Single changes to a minibinder against an anti-sigma factor antagonist

The target was an anti-sigma factor antagonist from Planobispora, and the sequence used may be just one domain of the protein.

Target sequence: MRLHERAGGIVIAQVHGELTIGVEPLLGRQLNDLWGRPGLRALVVDVAEVGFCDSIGLGELIGVYNRCQVHQISFALAGAAGMLARLLDITGLHAVFVTFPDAAVAAEHLAADSEAER

The site was mostly helical and had two parts. One ran from the target's S55 to Q72, mixing hydrophobic residues such as L58, I62 and V70 with polar ones such as N66, R67 and Q69. The other ran from D89 to L93, where a helix gives way to a loop. The binder was a 67-residue helical miniprotein.

Starting binder sequence: SKEKMEAFKKSVVIFLYLLMNLLDKIRMLKDEGDKLSKEDVKRLKELIKRDAKTLEKQYEKVIKEAQ

Computed backbone of the complex, before any changes:
Amino acid sequence: MRLHERAGGIVIAQVHGELTIGVEPLLGRQLNDLWGRPGLRALVVDVAEVGFCDSIGLGELIGVYNRCQVHQISFALAGAAGMLARLLDITGLHAVFVTFPDAAVAAEHLAADSEAER
Amino acid sequence: SKEKMEAFKKSVVIFLYLLMNLLDKIRMLKDEGDKLSKEDVKRLKELIKRDAKTLEKQYEKVIKEAQ
């Protein structure tokens, strides 16, 4: 996983490899330092390079989403395709997660939403 | 019918993931509540209440699809 900071309190978490048990460190633990950060307003989780995801990986995404909700951080998922897009559909999580085709589009929307709140 | 069975299976899967979501928030309250601000605890409790109502509605759908 690699973090990219953007203007406006936006962080992009680019995830690679697999979202499953036994892939260390787990996504929730990698992001643990974000929840206390002042000025963090939005988190984009970019899964375009994720090759595999199962129910454990979906559980990690749910945990990150829930942390964002509690801390008033906007959450977006970017780049979900193939098997992951199908998993989101059959689990109903496509109605829970705000999704975008890529991280740049997600970041643009999240920046525009911040300006609209004014 | 096969269409009814597929609808039932999907409703059960959705229920399970909604339950997972709710349980994670409850665990957060129990395990991390003392590290959250009073305002964040209040928000977490309201989110738990909202998610519980959503889960109840999905439970009713599962029971209806089982019939």
């Amino acid at each position: 996983m690699r973090l990219h900071e953007r203007a406006g309190g936006i962080v992009i978490a680019q995830v690679h490899g697999e979202l499953t048990i036994g892939v260390e460190p787990l996504l929730g633990r990698q992001l643990n330092d974000l929840w206390g950060r002042p000025g963090l307003r939005a988190l984009v989780v970019d899964v375009a390079e994720v090759g595999f995801c199962d129910s454990i990986g979906l559980g990690e995404l749910i945990g990150v989403y829930n942390r964002c909700q509690v801390h008033q951080i906007s959450f977006a998922l970017a780049g979900a395709a193939g098997m992951l897009a199908r998993l989101l559909d059959i689990t109903g999580l496509h109605a829970v997660f705000v999704t975008f085709p890529d991280a740049a589009v997600a970041a643009e929307h999240l920046a525009a939403d911040s300006e609209a709140e004014r | 019918s096969k269409e009814k069975m597929e609808a039932f299976k999907k409703s059960v899967v959705i229920f399970l993931y909604l339950l997972m979501n709710l349980l994670d928030k409850i665990r957060m309250l129990k395990d991390e509540g003392d590290k959250l601000s009073k305002e964040d605890v209040k928000r977490l409790k309201e989110l738990i209440k909202r998610d519980a109502k959503t889960l109840e509605k999905q439970y009713e759908k599962v029971i209806k699809e089982a019939q």

All the structures and binding outcomes here were computed by a model, and none was measured in an experiment. Each variant was made from, and compared with, the best design up to that point, which I call the reference. Every change was in the binder. The starting design, which the model could not place on the target with confidence, served as the initial reference.

I14Y, in the binder's first helix, was predicted to diminish binding. It swapped a branched aliphatic side chain for a larger aromatic one with a polar tip. Neither the starting design nor the variant had a reliable placement, so there were no contacts from which to explain the loss. I14 stayed.

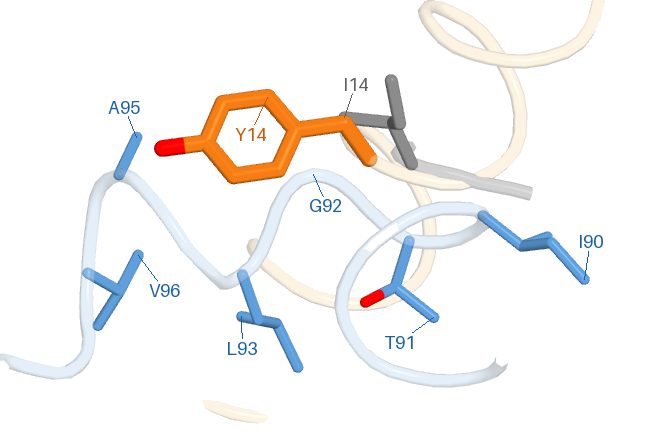
Close-up of I14Y with the target's I90, T91, G92 and L93, showing the old side chain in gray, the new one in orange and target residues in blue. Here and below, any dashes link polar atoms that lie close in one sampled model; a bond that most other predictions lack is treated as absent in the text.

With D40A, in the second helix, predicted binding was stronger. The complex now had a defined arrangement, in which A40 only grazed the target's V70. So small a contact hardly explains the gain. Alanine favors a helix more than aspartate does, and the change also removed a charge near a hydrophobic target side chain, so either effect may have helped. D40A was carried forward in the new reference.

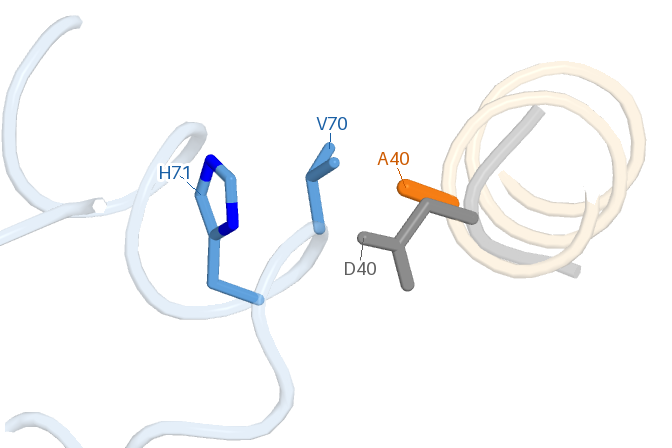
Close-up of D40A with the target's V70 and H71.

K10R, near the beginning of the first helix, left predicted binding about the same. Lysine had formed a salt bridge with the target's D89. Arginine kept that bridge and added a hydrogen bond to the backbone of the same residue. The extra bond brought no evident benefit, which suggests that either long, positive side chain could serve opposite this aspartate. The reference kept K10.

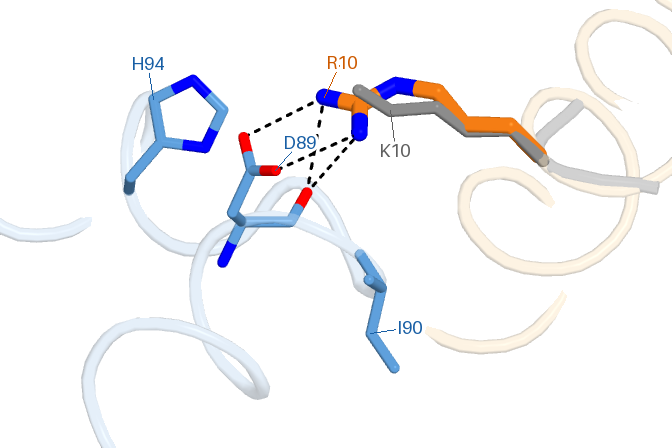
Close-up of K10R with the target's D89, I90 and H94.

Predicted binding was weaker with Y17F, in the middle of the first helix. Tyrosine had rested against the target's L58 and T91. Phenylalanine, the same ring without the hydroxyl, kept both and also reached the target's I62, while the binder's M20 lost its own contact with I62. The ring may have shifted at the expense of its neighbor's packing, though the contacts did not establish that as the cause. Y17 was retained.

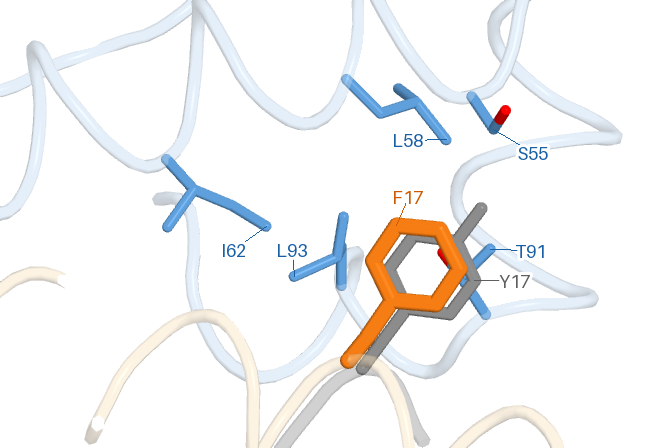
Close-up of Y17F with the target's S55, L58, I62, T91 and L93.

K25S, two turns further along that helix, was predicted to diminish binding sharply. The lysine had both lain against the target's N66 and hydrogen-bonded to it, and with serine the model no longer settled on a position for the binder. Serine can form hydrogen bonds, but it has little of lysine's reach and none of its long hydrocarbon stem, which probably left N66 poorly covered. The change was dropped.

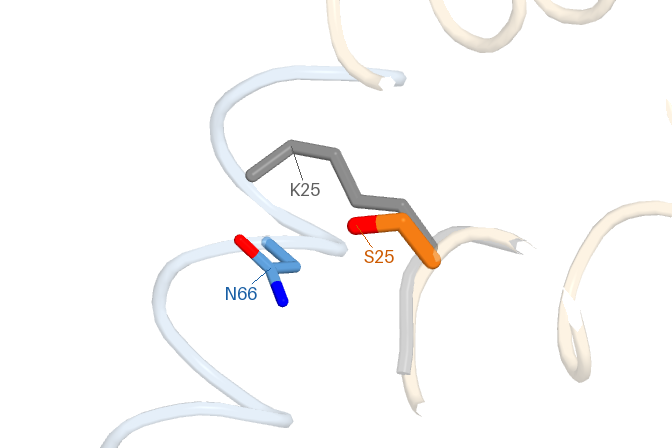
Close-up of K25S with the target's N66.

For K25R, predicted binding was much weaker. Arginine preserved the positive charge and had ample length, yet the binder again lacked a dependable placement, so the lysine's packing and hydrogen bond at the target's N66 had no counterpart to inspect. Charge and length were evidently not enough. Perhaps the broad, flat guanidinium group could not fit where lysine's compact amino group did. K25 stayed.

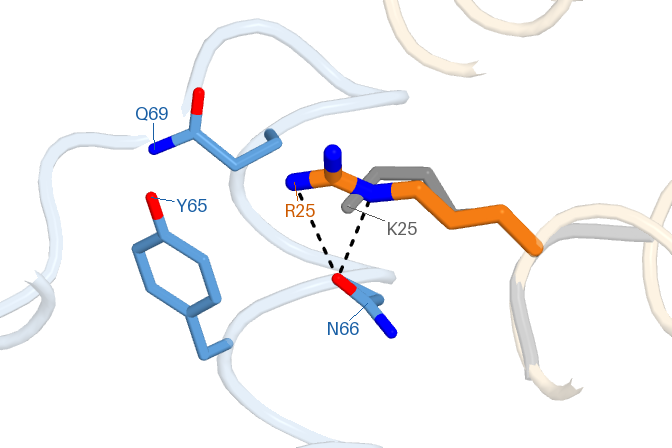
Close-up of K25R with the target's Y65, N66 and Q69.

L18K, in the first helix, was predicted to boost binding. Neither the leucine nor the lysine made any lasting contact with the target, so the interface offered no direct explanation. If this position was partly exposed, a charged side chain may have suited it better than a greasy one, or the added charge may have acted at a distance. The variant became the reference, which now carried D40A + L18K.

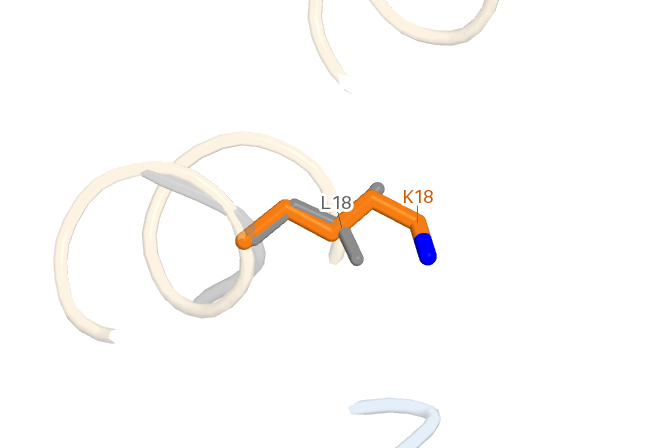
Close-up of L18K, with no target residue near enough to be drawn.

V13L, also in the first helix, made little difference to predicted binding. Valine had sat against the target's T91, whereas the longer leucine leaned on the adjacent I90. One small nonpolar contact was exchanged for another, and this part of the site appeared to accept either aliphatic shape. With nothing gained, V13 remained.

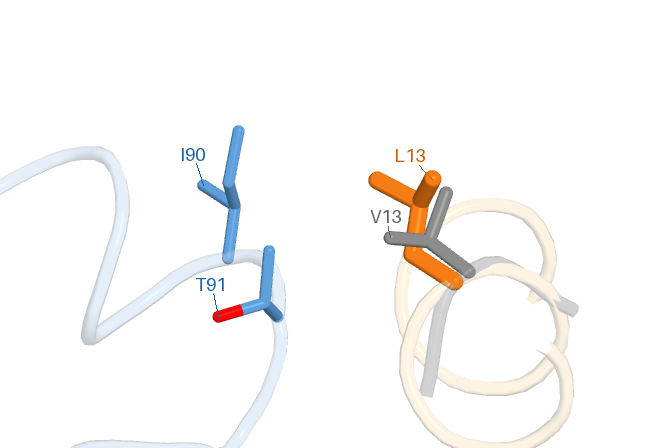
Close-up of V13L with the target's I90 and T91.

Predicted binding was essentially unchanged by E32D, at the far end of the first helix. Glutamate had made a salt bridge with the target's R67, and aspartate made it too, despite being one methylene shorter. Arginine is long and flexible, and it could presumably meet the carboxylate at either distance. The reference kept E32.

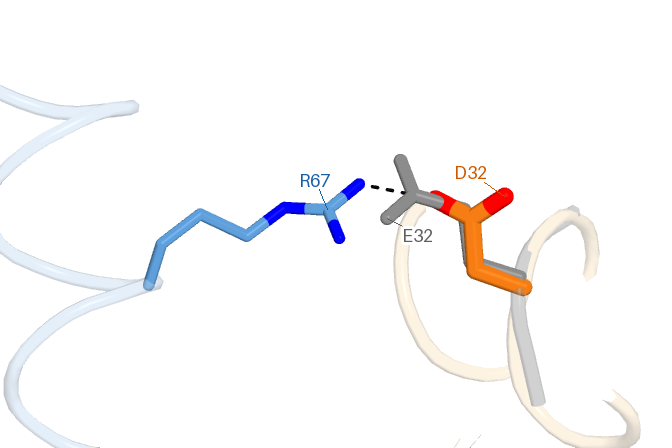
Close-up of E32D with the target's R67.

N21V, in the middle of the first helix, was predicted to boost binding greatly. Asparagine had packed against the target's I62 and hydrogen-bonded to the target's N66 through both its side chain and its backbone. Valine kept the packing and the backbone bond, giving up only the side-chain bond. Meanwhile the binder's R43, on the second helix, gained a hydrogen bond to the backbone of the target's Q69.

The likely lesson was that a hydrogen bond does not always repay the cost of taking a polar group out of water. Valine is close to asparagine in size but is a better chemical match for an isoleucine, and the new bond from R43 hinted that the whole binder had seated a little differently. The change was kept, making the reference D40A + L18K + N21V.

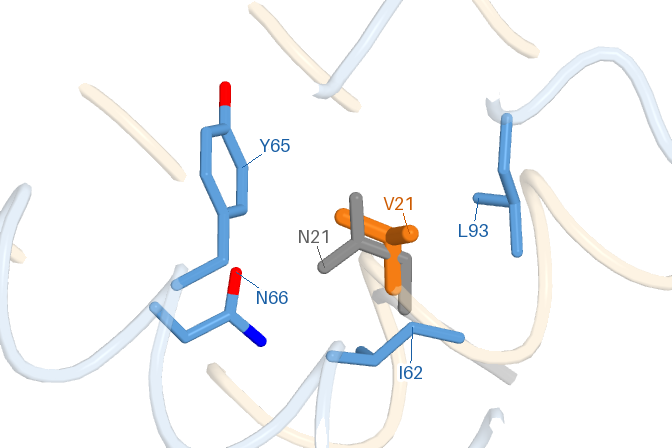
Close-up of N21V with the target's I62, Y65, N66 and L93.

M28Q, later in the first helix, made predicted binding much weaker. Methionine had spread across the target's N66, R67 and V70, and with glutamine the model could not dock the binder convincingly. The two side chains are of similar length, so polarity was the probable trouble. A flexible, nonpolar chain can lie against a valine and the carbon portions of polar residues, where an amide would need hydrogen-bonding partners. M28 was kept.

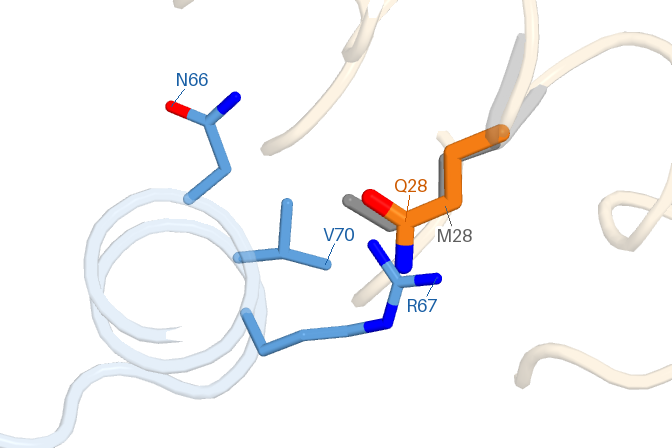
Close-up of M28Q, with the variant laid onto the earlier design's pose, showing the target's N66, R67 and V70.

K25N was predicted to diminish binding. In this reference the lysine packed on the target's N66 and hydrogen-bonded to both N66 and Q69. Asparagine preserved the packing and the bond at N66 but did not bond to Q69. The binder's R50 picked up a hydrogen bond to Q69 instead, apparently without making up the difference. The shorter, neutral side chain seemed able to do only part of lysine's job, and it was not adopted.

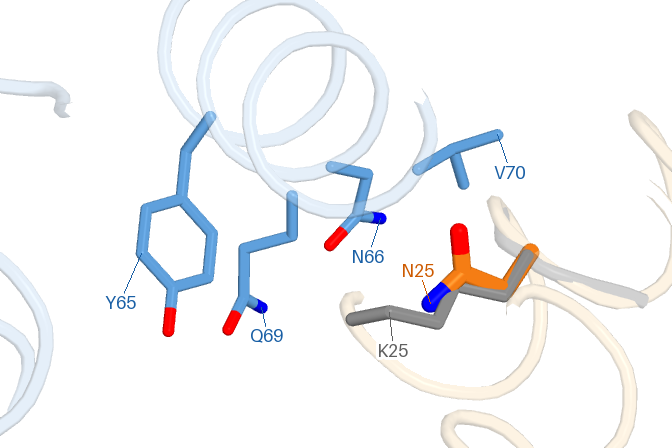
Close-up of K25N with the target's Y65, N66, Q69 and V70.

Y17F, now made in the reference carrying L18K and N21V, gave weaker predicted binding. Tyrosine and phenylalanine both lay against the target's L58, T91 and L93, so the contacts did not account for the result. The loss of packing by the binder's M20 did not recur, which made it a poor general explanation. Tyrosine had now been preferred in two backgrounds, pointing to some benefit from its hydroxyl, although no hydrogen bond from that group to the target was identified. Y17 stayed.

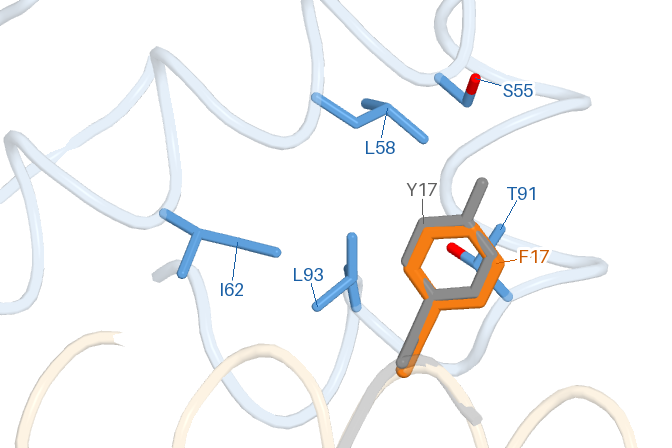
Close-up of Y17F with the target's S55, L58, I62, T91 and L93.

With R43S, in the second helix, predicted binding was far weaker. Arginine had lain along the target's V70 and Q72 while donating a hydrogen bond to the backbone of Q69. The serine variant had no trustworthy bound arrangement. Arginine offers a long stem for packing and a tip well suited to backbone carbonyls, and serine was probably too short to supply either here, leaving the second helix without an anchor. R43 was retained.

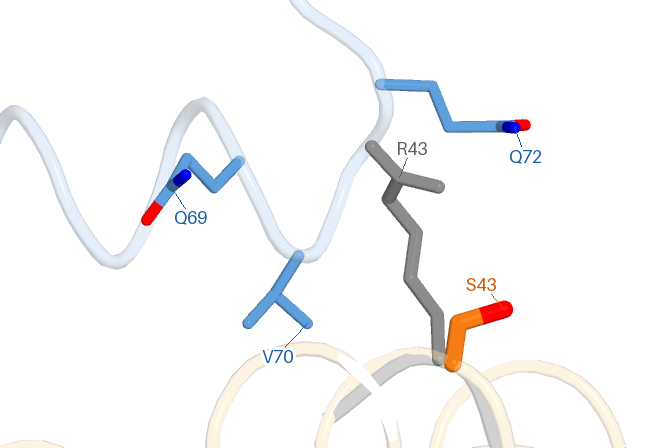
Close-up of R43S, with the variant laid onto the earlier design's pose, showing the target's Q69, V70 and Q72.

K25S, made this time in the reference with L18K and N21V, was predicted to diminish binding severely. The model did place this variant, and serine still hydrogen-bonded to the target's N66. However, lysine's packing on N66 and its bond to Q69 were gone, and the binder's R43 lost its bond to the Q69 backbone. A hydrogen bond to N66 was therefore not sufficient at this position, and the damage seemed to spread to the other helix. The change was set aside.

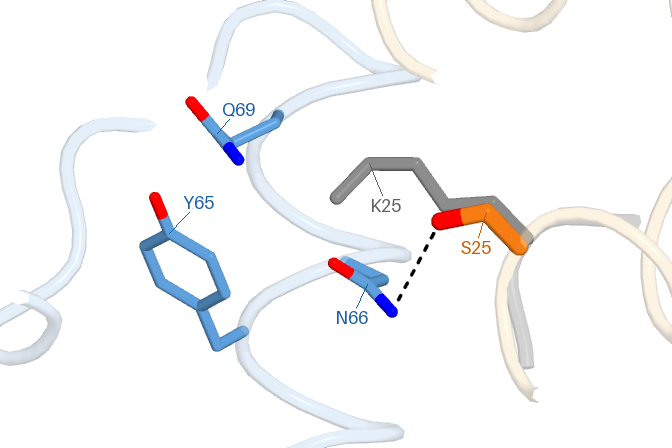
Close-up of K25S with the target's Y65, N66 and Q69.

Much weaker predicted binding followed from K25H. Histidine packed on the target's N66 but made neither of lysine's hydrogen bonds. The second helix rearranged its contacts: the binder's R43 left the backbone of the target's Q69 for the backbone of V70 and for Q72, and the binder's R50 bonded to Q69. These new bonds may have reflected a binder shifting to accommodate a short, rigid ring, and they did not rescue the variant. The reference was unchanged.

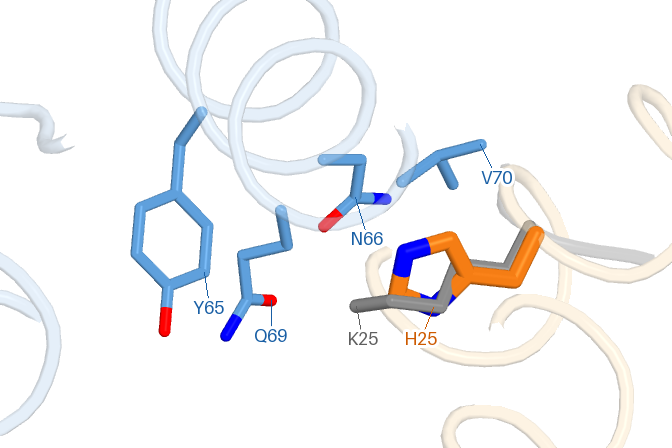
Close-up of K25H with the target's Y65, N66, Q69 and V70.

D24I, in the first helix, was predicted to diminish binding by a wide margin. Aspartate had hydrogen-bonded to the target's N66, whereas isoleucine found no stable partner on the target, and the binder's M28 lost its packing on V70. This made a useful contrast with N21V, since both changes traded a side-chain bond to N66 for a branched hydrocarbon. Valine at 21 had I62 to lean on, but isoleucine at 24 seemed to get nothing in return. D24 was kept.

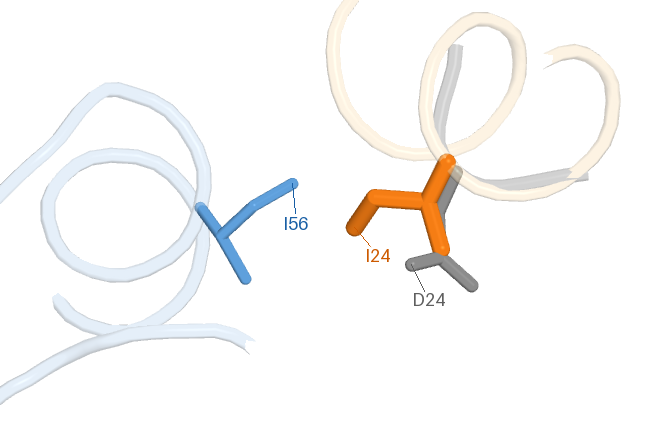
Close-up of D24I, with the old binder laid onto the new pose, showing the target's I56.

Predicted binding was weaker for V13E. Where valine had packed against the target's T91, glutamate only brushed I90 and T91. As leucine had been tolerated here, the position seemed to call for nonpolar packing more than for one exact shape. A carboxylate is a poor partner for such a surface, and it may also have been disfavored by the negative charge of the target's nearby D89. V13 remained.

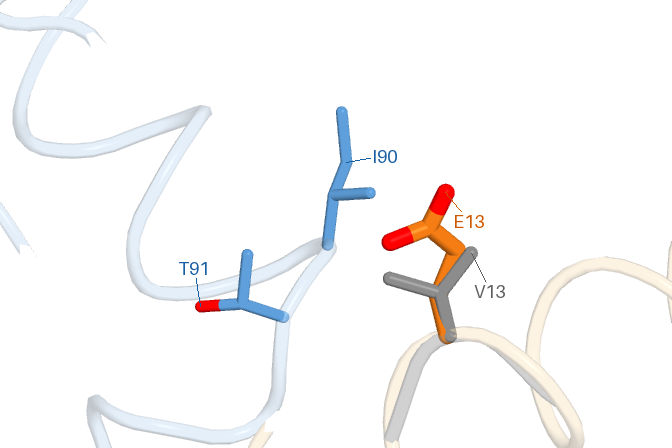
Close-up of V13E with the target's I90 and T91.

K25L was predicted to diminish binding. Leucine maintained the packing on the target's N66 but could not hydrogen-bond to N66 or Q69. Like asparagine, it cost less than serine or histidine had in the same reference. Packing probably supplied part of lysine's value, but histidine had packed there too, so shape seemed to matter as well. None of the replacements combined lysine's slender stem with its small charged tip, and K25 stayed.

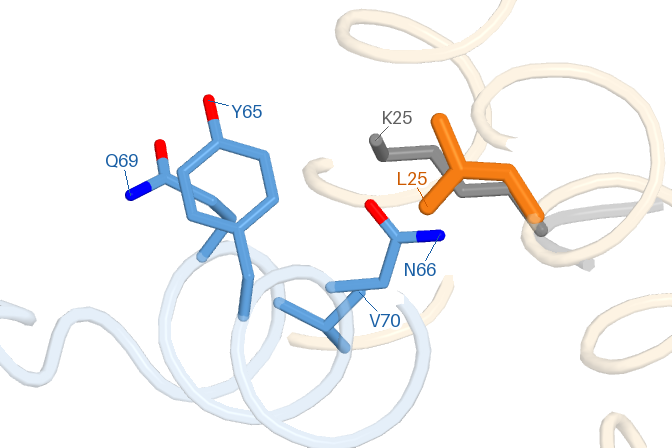
Close-up of K25L with the target's Y65, N66, Q69 and V70.

The best design overall was D40A + L18K + N21V. Its predicted binding was far stronger than that of the starting design, and its interface was modelled with confidence.

Final binder sequence: SKEKMEAFKKSVVIFLYKLMVLLDKIRMLKDEGDKLSKEAVKRLKELIKRDAKTLEKQYEKVIKEAQ

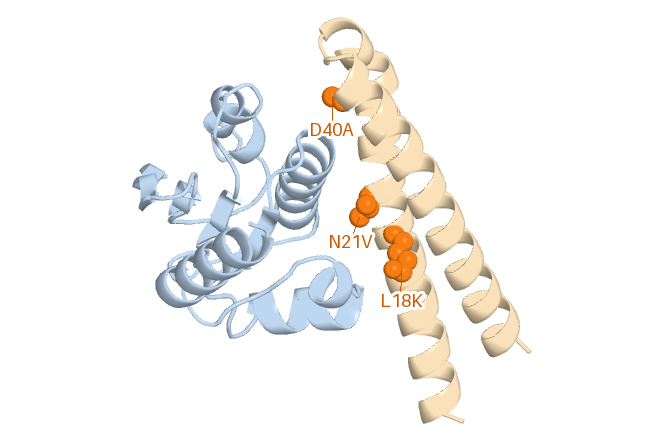
The whole final complex, with the target in pale blue, the binder in pale orange and the side chains that differ from the start as orange spheres.

For this target, the predictions favored a long helix with nonpolar side chains facing the hydrophobic patches and charged ones pairing at its ends. In the binder, that meant an aliphatic residue at 13 against the target's T91 or I90, tyrosine at 17 against L58, T91 and L93, valine at 21 against I62, and methionine at 28 across N66, R67 and V70. At the ends, lysine or arginine at binder position 10 paired with the target's D89, and glutamate or aspartate at 32 paired with R67.

The polar contacts around the target's N66 and Q69 appeared particularly demanding. There the predictions favored the binder's D24, K25 and R43, with lysine preferred to everything else tried at 25. The binder's M20 also packed on the target's I62, and its L44 and L47 on V70, though none of these was changed. Alanine at 40 and lysine at 18 helped predicted binding with little or no direct contact.

The predictions argued against putting a negative charge at binder position 13, removing the hydroxyl at 17, leaving an amide at 21 or introducing one at 28, placing a hydrocarbon at 24, replacing the lysine at 25, even with arginine, and cutting the arginine at 43 back to serine. Throughout, a good chemical and steric match to the facing surface seemed to matter more than simply adding hydrogen bonds.